The starting design was an antibody Fv directed at a ZPR1-type zinc finger protein from a Thermoprotei archaeon.

Target: MTHERVTKIAEDVVKCPLCGEESLRLSIFLYDAPYIGKIIVQTGRCSSCGFKWSNVGLAEYSKPKRILLQVKGTDELNALVVKTAEATIKIPELGIEITPGPAAQGYITTVEGVLHRVLEHVPTECLNEESECYPKVQRIREAAEGQHEFTLIIEDPSGRSTITGEKIRVVEEELK

Starting Fv: VH: QVQLQQWGAGLLKPSETLSLTCGVYGESIIGYYWSWVRQPPGKRLEWIGEIDGFGDIIYHPSLKSRVTISLDMSKNQFSLNLTSVTAADTAVYFCARIFDQTTNALDPWGQGTLVTVSS VL: DIQMTQSPSFVSASVGDRVTITCRASQGTRNRLAWYQQKPGKAPKLVIYAASTLHSGVPSRFSGSGSGTEFTLTISSLQPEDFATYYCQHGGIYYSFGQGTKLEIK

Backbone model:
């Protein structure tokens, strides 16, 4: 299938990071993403084990970078995030650090969406009001609803992550 | 907080085409892989196929000749067409998201649509 | 295609009982094994994925174990709301589901 904003530009078969076979079939797309601009999207399926991989990133090359956004309200929560598979996410006020593993995924979401992705993977015991971790989960939920300010930090050695939105102030600095 | 809502006609005659649509809410369709699964009355779940947000597709081999899964990025929806239906295609049809791309576990699921093919 | 076989097909048990359901795969699964709970007229709900990882929001009385070709779902103290049919799923290139285990509470 083709879409007027999406162009398939290449295919490749690479080693699957999960099963080790040379059978991860990648499709590589140029996507003219609304409000973001041109990004490279890679999606793939391993024909030996069924592992699925996705990555996204700005089409233009950049040096390794750190992106900082102070999230104060709805404008920042609605900002779009392009998070490459190589990037680390940090939110110090919420005790969040997500370091990429060998099978890490890239994605496009909102700042609020980053918090929801974290919440989808919290341990079940942390949903019990009596658990030591319950207050942390509730604080993440409250932050996603705009009840707490926090700092979103993305550290990306590939330099292809970005945060964009209206009426927000993003600080970028070189990593290293 | 992804939610799936599905719709389409639930009563068909033999030889007609089954057509169902799944709307994706709370996340962009391009961020995940999406699946159709069906369940004949009193029987096990049967996987039909999947599509990613850019239209790359795999179908179960037993249905490949009759099934089409398609995607509409602008509406944040994906659809199922199954041609030349028979009574054996009577089932509840579900859309679902591939939640965990390492293990291909499915979450969430749509509410289900009973499709009945008259005998 | 990997075939998934569950046992038993039917369990009748009392509140408070420990219940174990088994799933066998015809070939190795690389632990790409999930368990679902389905109540009549409803969509399945994910309980366990990656053989033993409890899905967020699922009560801790549910647990999964096993590897390779043999897997179990255990409910440590059965509750009335656990009445349902349970399915295992292998998530390979093509997805395969077990035939289901219907759990009925006495």
């Amino acid at each position: 299938m083709t879409h007027e904003r999406v162009t398939k530009i290449a295919e490749d078969v690479v080693k699957c990071p999960l099963c080790g076979e040379e059978s991860l079939r990648l499709s590589i797309f140029l996507y003219d993403a609304p409000y973001i601009g041109k990004i490279i999207v890679q999606t793939g399926r391993c024909s030996s084990c069924g592992f699925k991989w996705s990555n996204v990133g700005l089409a233009e090359y950049s040096k390794p970078k750190r992106i900082l956004l102070q999230v104060k309200g709805t404008d920042e929560l609605n900002a779009l995030v392009v998070k490459t598979a190589e990037a680390t996410i940090k939110i110090p006020e919420l005790g969040i650090e997500i370091t990429p593993g060998p099978a890490a995924q890239g994605y496009i979401t909102t700042v609020e969406g980053v918090l929801h992705r974290v919440l989808e993977h919290v341990p079940t015991e942390c949903l019990n009001e009596e658990s030591e971790c319950y207050p942390k989960v509730q604080r993440i939920r409250e932050a996603a609803e705009g009840q707490h300010e926090f700092t979103l930090i993305i550290e990306d050695p590939s330099g292809r992550s970005t945060i964009t939105g209206e009426k927000i102030r993003v600080v970028e600095e070189e990593l290293k | 907080q992804v939610q799936l809502q599905q719709w389409g006609a639930g009563l068909l005659k033999p030889s007609e085409t089954l057509s169902l649509t799944c709307g994706v809410y709370g996340e962009s369709i391009i961020g995940y892989y999406w699946s159709w699964v069906r369940q004949p009355p009193g029987k096990r779940l049967e996987w039909i196929g999947e599509i990613d947000g850019f239209g790359d597709i795999i179908y179960h081999p037993s249905l490949k000749s009759r099934v089409t899964i398609s995607l509409d990025m602008s509406k944040n929806q994906f659809s199922l067409n199954l041609t030349s239906v028979t009574a054996a295609d009577t089932a509840v049809y579900f859309c679902a998201r591939i939640f965990d791309q390492t293990t291909n576990a499915l979450d969430p699921w749509g509410q289900g649509t009973l499709v009945t093919v008259s005998s | 295609d990997i075939q998934m076989t569950q046992s038993p097909s039917f369990v009748s048990a009392s509140v408070g009982d420990r219940v174990t359901i088994t799933c066998r795969a015809s070939q190795g699964t690389r632990n790409r094994l999930a368990w679902y709970q389905q109540k009549p007229g409803k969509a399945p709900k994910l309980v366990i994925y990656a053989a033993s990882t409890l899905h967020s929001g699922v009560p801790s009385r549910f647990s999964g174990s096993g590897s390779g070709t043999e897997f179990t779902l255990t409910i440590s103290s059965l509750q009335p709301e656990d009445f349902a049919t349970y399915y295992c799923q292998h998530g390979g290139i093509y997805y395969s589901f077990g035939q289901g285990t219907k759990l009925e509470i006495k």

Numbering is sequential along each chain. Heavy-chain CDR-H2 lay across the target's strands, while CDR-H3 reached both strand residue K52 and helix residues E120 and H121. The light chain met the target's S47 to C49 loop and the helix around T124. All structures and outcomes here were predicted by a model rather than measured, and real binding may differ.

## Heavy-chain Y33->H

In the starting design, the first reference, this CDR-H1 tyrosine lay against target R45 and K52 and hydrogen-bonded to the G44 backbone. The call for Y33->H was that predicted binding stayed flat. Histidine kept only the K52 contact, suggesting that the others were dispensable. The reference stood.

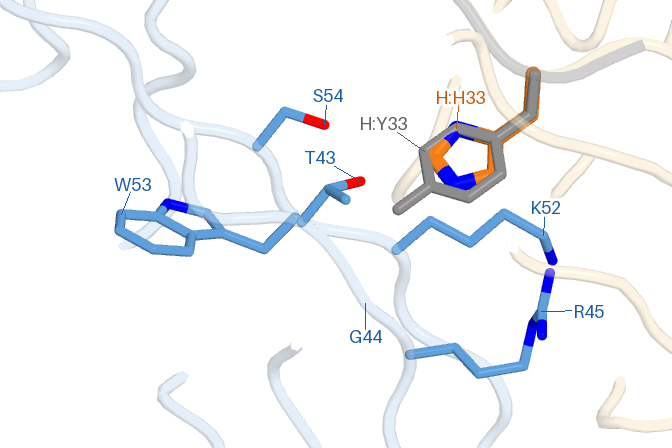
Heavy-chain Y33->H is shown with the old side chain gray, the new one orange, and target residues including R45 and K52 blue. Dashes in these pictures mark polar contacts in a single prediction; a bond that most other predictions lack is treated as absent in the text.

## Heavy-chain F99->D with light-chain Y49->I

Heavy-chain F99, in CDR-H3, rested on target E120 and H121, while light-chain framework Y49 only grazed H121. Honestly, this mutant looked like a step backward in the prediction, and it was dropped. Aspartate put a negative charge beside E120, and isoleucine made no lasting contact. Repulsion was a plausible cause, though neither substitution was tested alone.

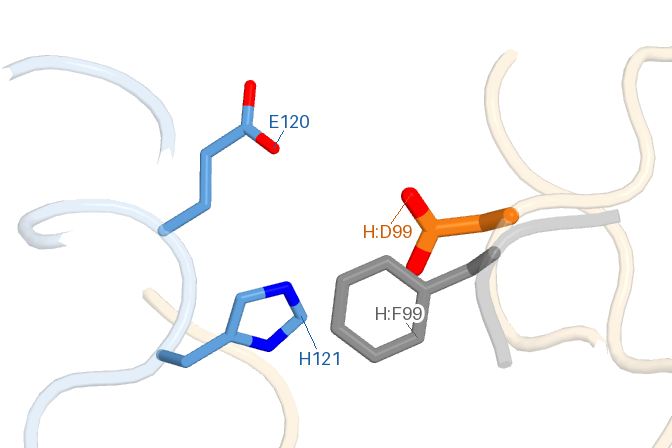
Heavy-chain F99->D is shown beside target E120 and H121.

## Heavy-chain F99->L

This time only the phenylalanine on target E120 and H121 changed. With F99->L swapped in, the Fv ended up a weaker predicted binder, so phenylalanine stayed. Leucine merely brushed E120. Hydrophobicity alone apparently could not replace a broad, flat ring against this helix.

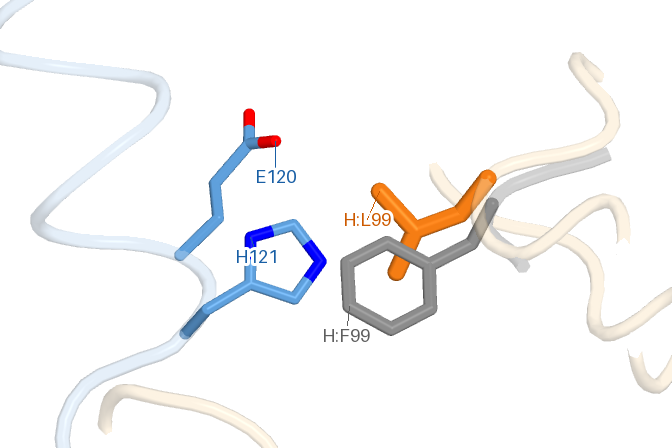
Heavy-chain F99->L appears with target E120 and H121.

## Heavy-chain E27->Q

This CDR-H1 glutamate formed a salt bridge with target R117 and a hydrogen bond with T109. The computed annotation for E27->Q was affinity-neutral, leaving the reference as it was. Glutamine held neither contact. Polar interactions often barely repay the cost of shedding water, which may have applied here.

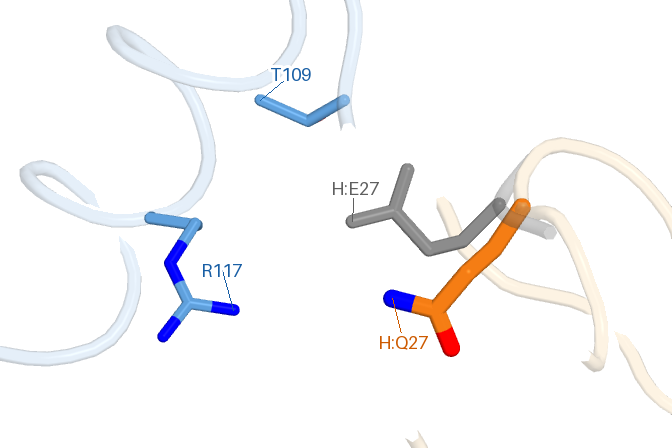
Heavy-chain E27->Q is drawn with target T109 and R117.

## Heavy-chain I30->D with R97->M

In CDR-H1, I30 touched target Y31, and in CDR-H3, R97 paired with target E120. Binding-wise, the mutant was predicted to be severely impaired, and it was discarded. Aspartate still touched Y31 and added a hydrogen bond, but methionine had no stable partner, and heavy-chain F99 and Q101 also lost contacts. A disturbed CDR-H3 may have been responsible, although the new charge at position 30 could also have hurt.

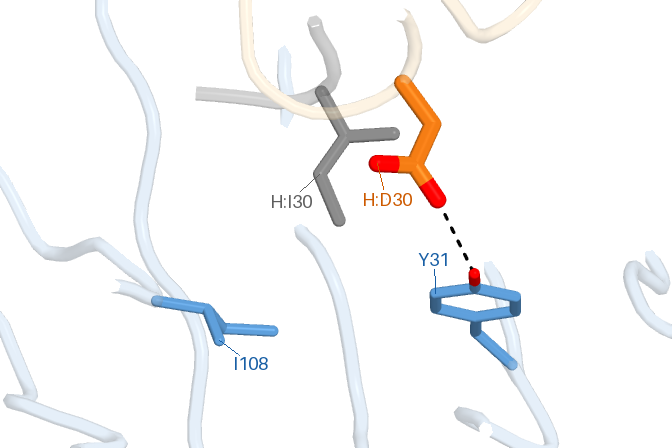
Heavy-chain I30->D is shown with target Y31 and I108.

## Heavy-chain F99->I

The ring against target E120 and H121 now gave way to a beta-branched side chain. It seemed that F99->I left modelled affinity far lower, and the reference was kept. Isoleucine hardly reached E120, and heavy-chain Q101 lost hydrogen bonds to target K52 and Q105. Branching near the backbone may have strained the loop, compounding the loss of the ring.

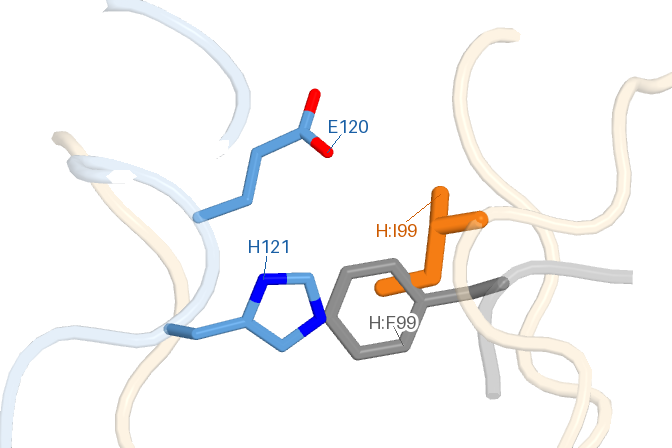
Heavy-chain F99->I is drawn beside target E120 and H121.

## Light-chain I93->V

This CDR-L3 isoleucine sat against target loop residues S47 and S48. For I93->V, the call was that predicted binding went up, and the mutant became the reference. Valine touched the same serines, so the contacts did not explain the gain.

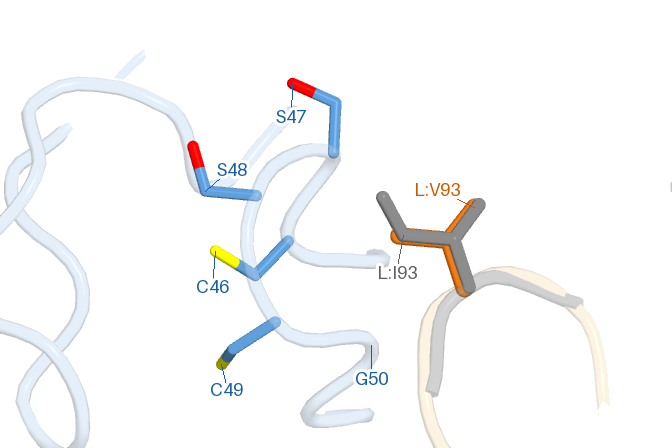
Light-chain I93->V appears alongside target C46 through G50.

## Light-chain R30->S with S56->Y

In the new reference, R30 of CDR-L1 touched target C19, and S56 of CDR-L2 hydrogen-bonded to the target's V122 backbone. Frankly, the prediction looked like a wash, and neither substitution was kept. Serine at position 30 lost touch with the target, while tyrosine settled against L119 and L127. That hydrophobic gain may have offset the losses, which included heavy-chain contacts with target R117 and H121.

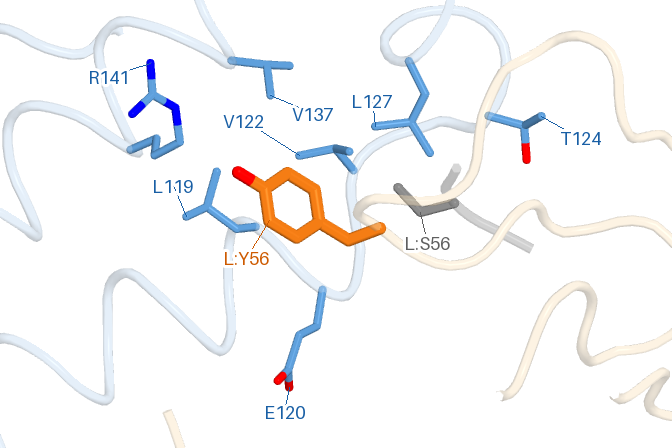
Light-chain S56->Y is shown with target residues including L119, V122 and L127.

## Light-chain R32->K with S56->E

R32 of CDR-L1 leaned on target C49 and hydrogen-bonded to its backbone, while S56 bonded to that of V122. With both swapped, the Fv was expected to bind much like the reference, which stayed. Lysine kept the C49 contact without the bond, and glutamate paired with target R141. The salt bridges from heavy-chain E27 and R97 disappeared, hinting that neither was indispensable.

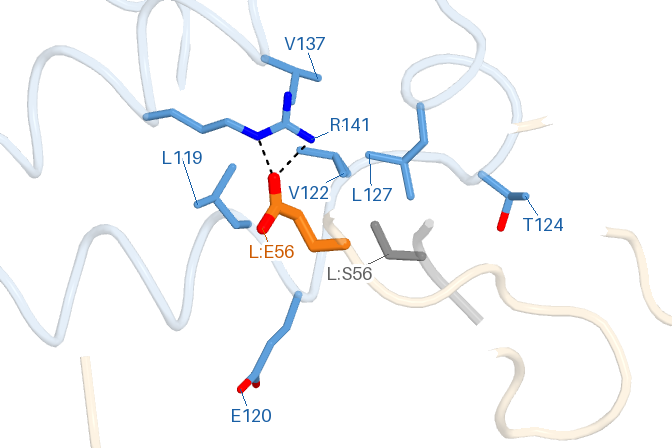
Light-chain S56->E is drawn with target residues including V122 and R141.

## Heavy-chain Y33->W

The tyrosine contacting target G44, R45 and K52 was exchanged for a larger ring. Y33->W was annotated as affinity-neutral in the model and was not retained. Tryptophan lay along target K52, W53 and S54, apparently trading one patch of strand for a comparable one.

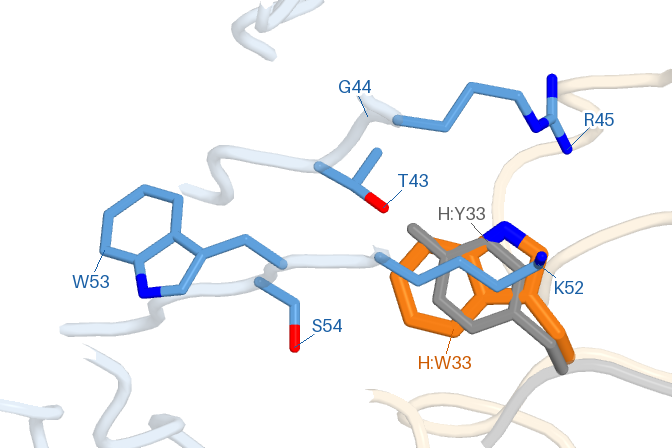
Heavy-chain Y33->W appears with target T43 to R45 and K52 to S54.

## Heavy-chain E27->W with D56->E

E27 engaged target T109 and R117, while D56 of CDR-H2 held target R45 through a salt bridge and a backbone hydrogen bond. In terms of predicted binding, the mutant was essentially unchanged, so the reference remained. Tryptophan lay against target E120 instead. The new glutamate moved its salt bridge to K8 and reached S27 and F29. Either both substitutions were neutral or their effects cancelled.

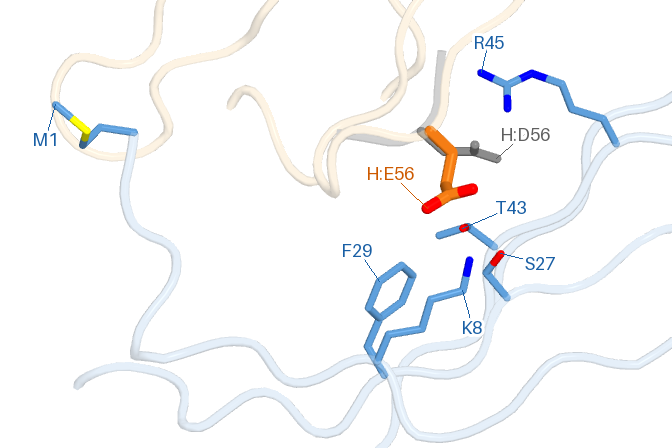
Heavy-chain D56->E is shown with target residues including K8, S27, F29 and R45.

## Heavy-chain D56->E

Here the aspartate paired with target R45 was lengthened on its own. D56->E appeared to leave computed affinity higher, and it joined light-chain V93 in the reference. Glutamate kept the backbone bond to R45, paired with K8, hydrogen-bonded to S27 and rested against S27 and F29. The extra methylene probably supplied the reach. By comparison, E27->W had likely masked this benefit.

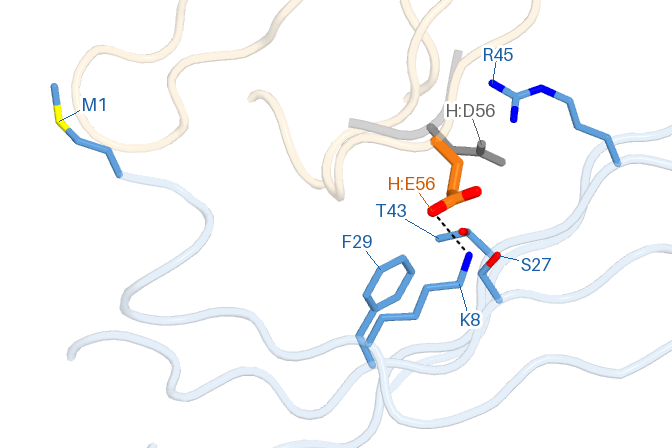
Heavy-chain D56->E is drawn near target K8, S27, F29 and R45.

## Heavy-chain G31->N with Y33->F

In CDR-H1, G31 scarcely met target R117, while Y33 contacted R45 and K52 and now hydrogen-bonded to the G44 and W53 backbones. The call for this pair was that predicted binding rose, and both entered the reference. Asparagine nestled against target Y107 and bonded to the I108 backbone. Phenylalanine kept R45 and K52 without the hydroxyl's bonds. The asparagine's new contacts offered a plausible explanation, but neither substitution was isolated.

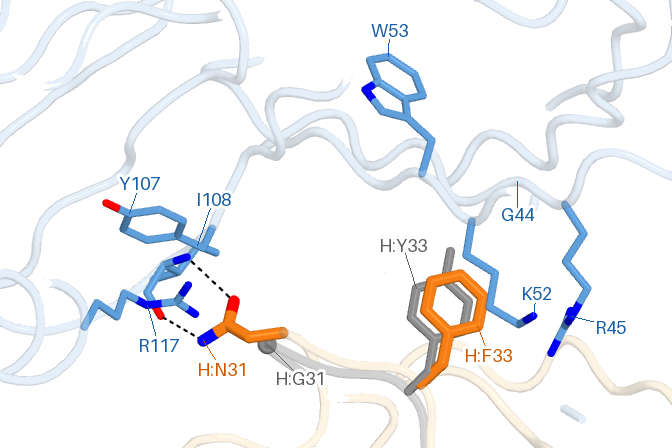
Heavy-chain G31->N and Y33->F appear with target residues including R45, K52, Y107 and I108.

## Light-chain R32->L

This arginine lay against target C49 and hydrogen-bonded to its backbone. Honestly, R32->L looked like a wash in the model, and arginine stayed. Leucine only skimmed C49, so that contact probably contributed little, consistent with the earlier lysine mutant.

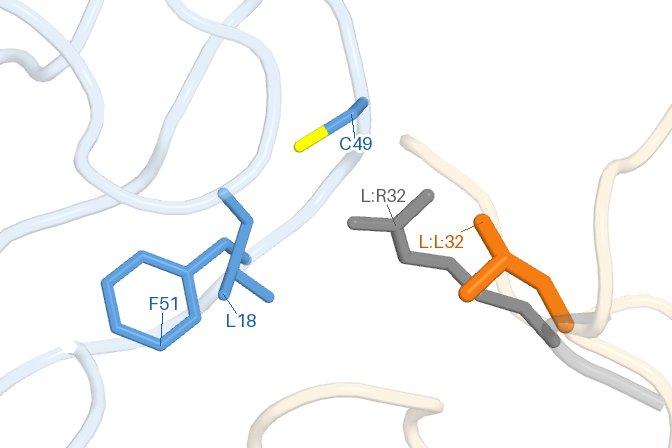
Light-chain R32->L is shown with target L18, C49 and F51.

## The resulting design

The best design carried light-chain I93->V and heavy-chain G31->N, Y33->F and D56->E. It was predicted to bind far better than the start, with a confidently modelled interface.

Final Fv: VH: QVQLQQWGAGLLKPSETLSLTCGVYGESIINYFWSWVRQPPGKRLEWIGEIDGFGEIIYHPSLKSRVTISLDMSKNQFSLNLTSVTAADTAVYFCARIFDQTTNALDPWGQGTLVTVSS VL: DIQMTQSPSFVSASVGDRVTITCRASQGTRNRLAWYQQKPGKAPKLVIYAASTLHSGVPSRFSGSGSGTEFTLTISSLQPEDFATYYCQHGGVYYSFGQGTKLEIK

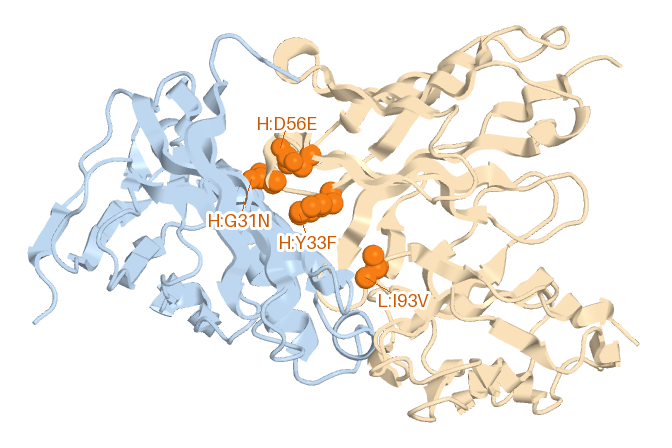
The whole final complex is shown with the target pale blue, the binder pale orange and the changed side chains as orange spheres.

For this target, the predictions favored an aromatic ring at heavy-chain 99 against helix residues E120 and H121, and a long acidic side chain at heavy-chain 56 reaching K8 and S27. They also favored valine at light-chain 93, and heavy-chain N31 together with F33. Heavy-chain F54 on the hydrophobic strand patch, E50 pairing with target R45 and K52, and Q101 along the K52 backbone looked central but were never varied.

Heavy-chain 33 accepted several rings, and light-chain 30, 32 and 56 seemed tolerant, though 30 and 56 changed only in pairs. The predictions argued against aliphatic or acidic replacements for heavy-chain F99, against combining heavy-chain I30->D with R97->M, and probably against tryptophan at heavy-chain 27.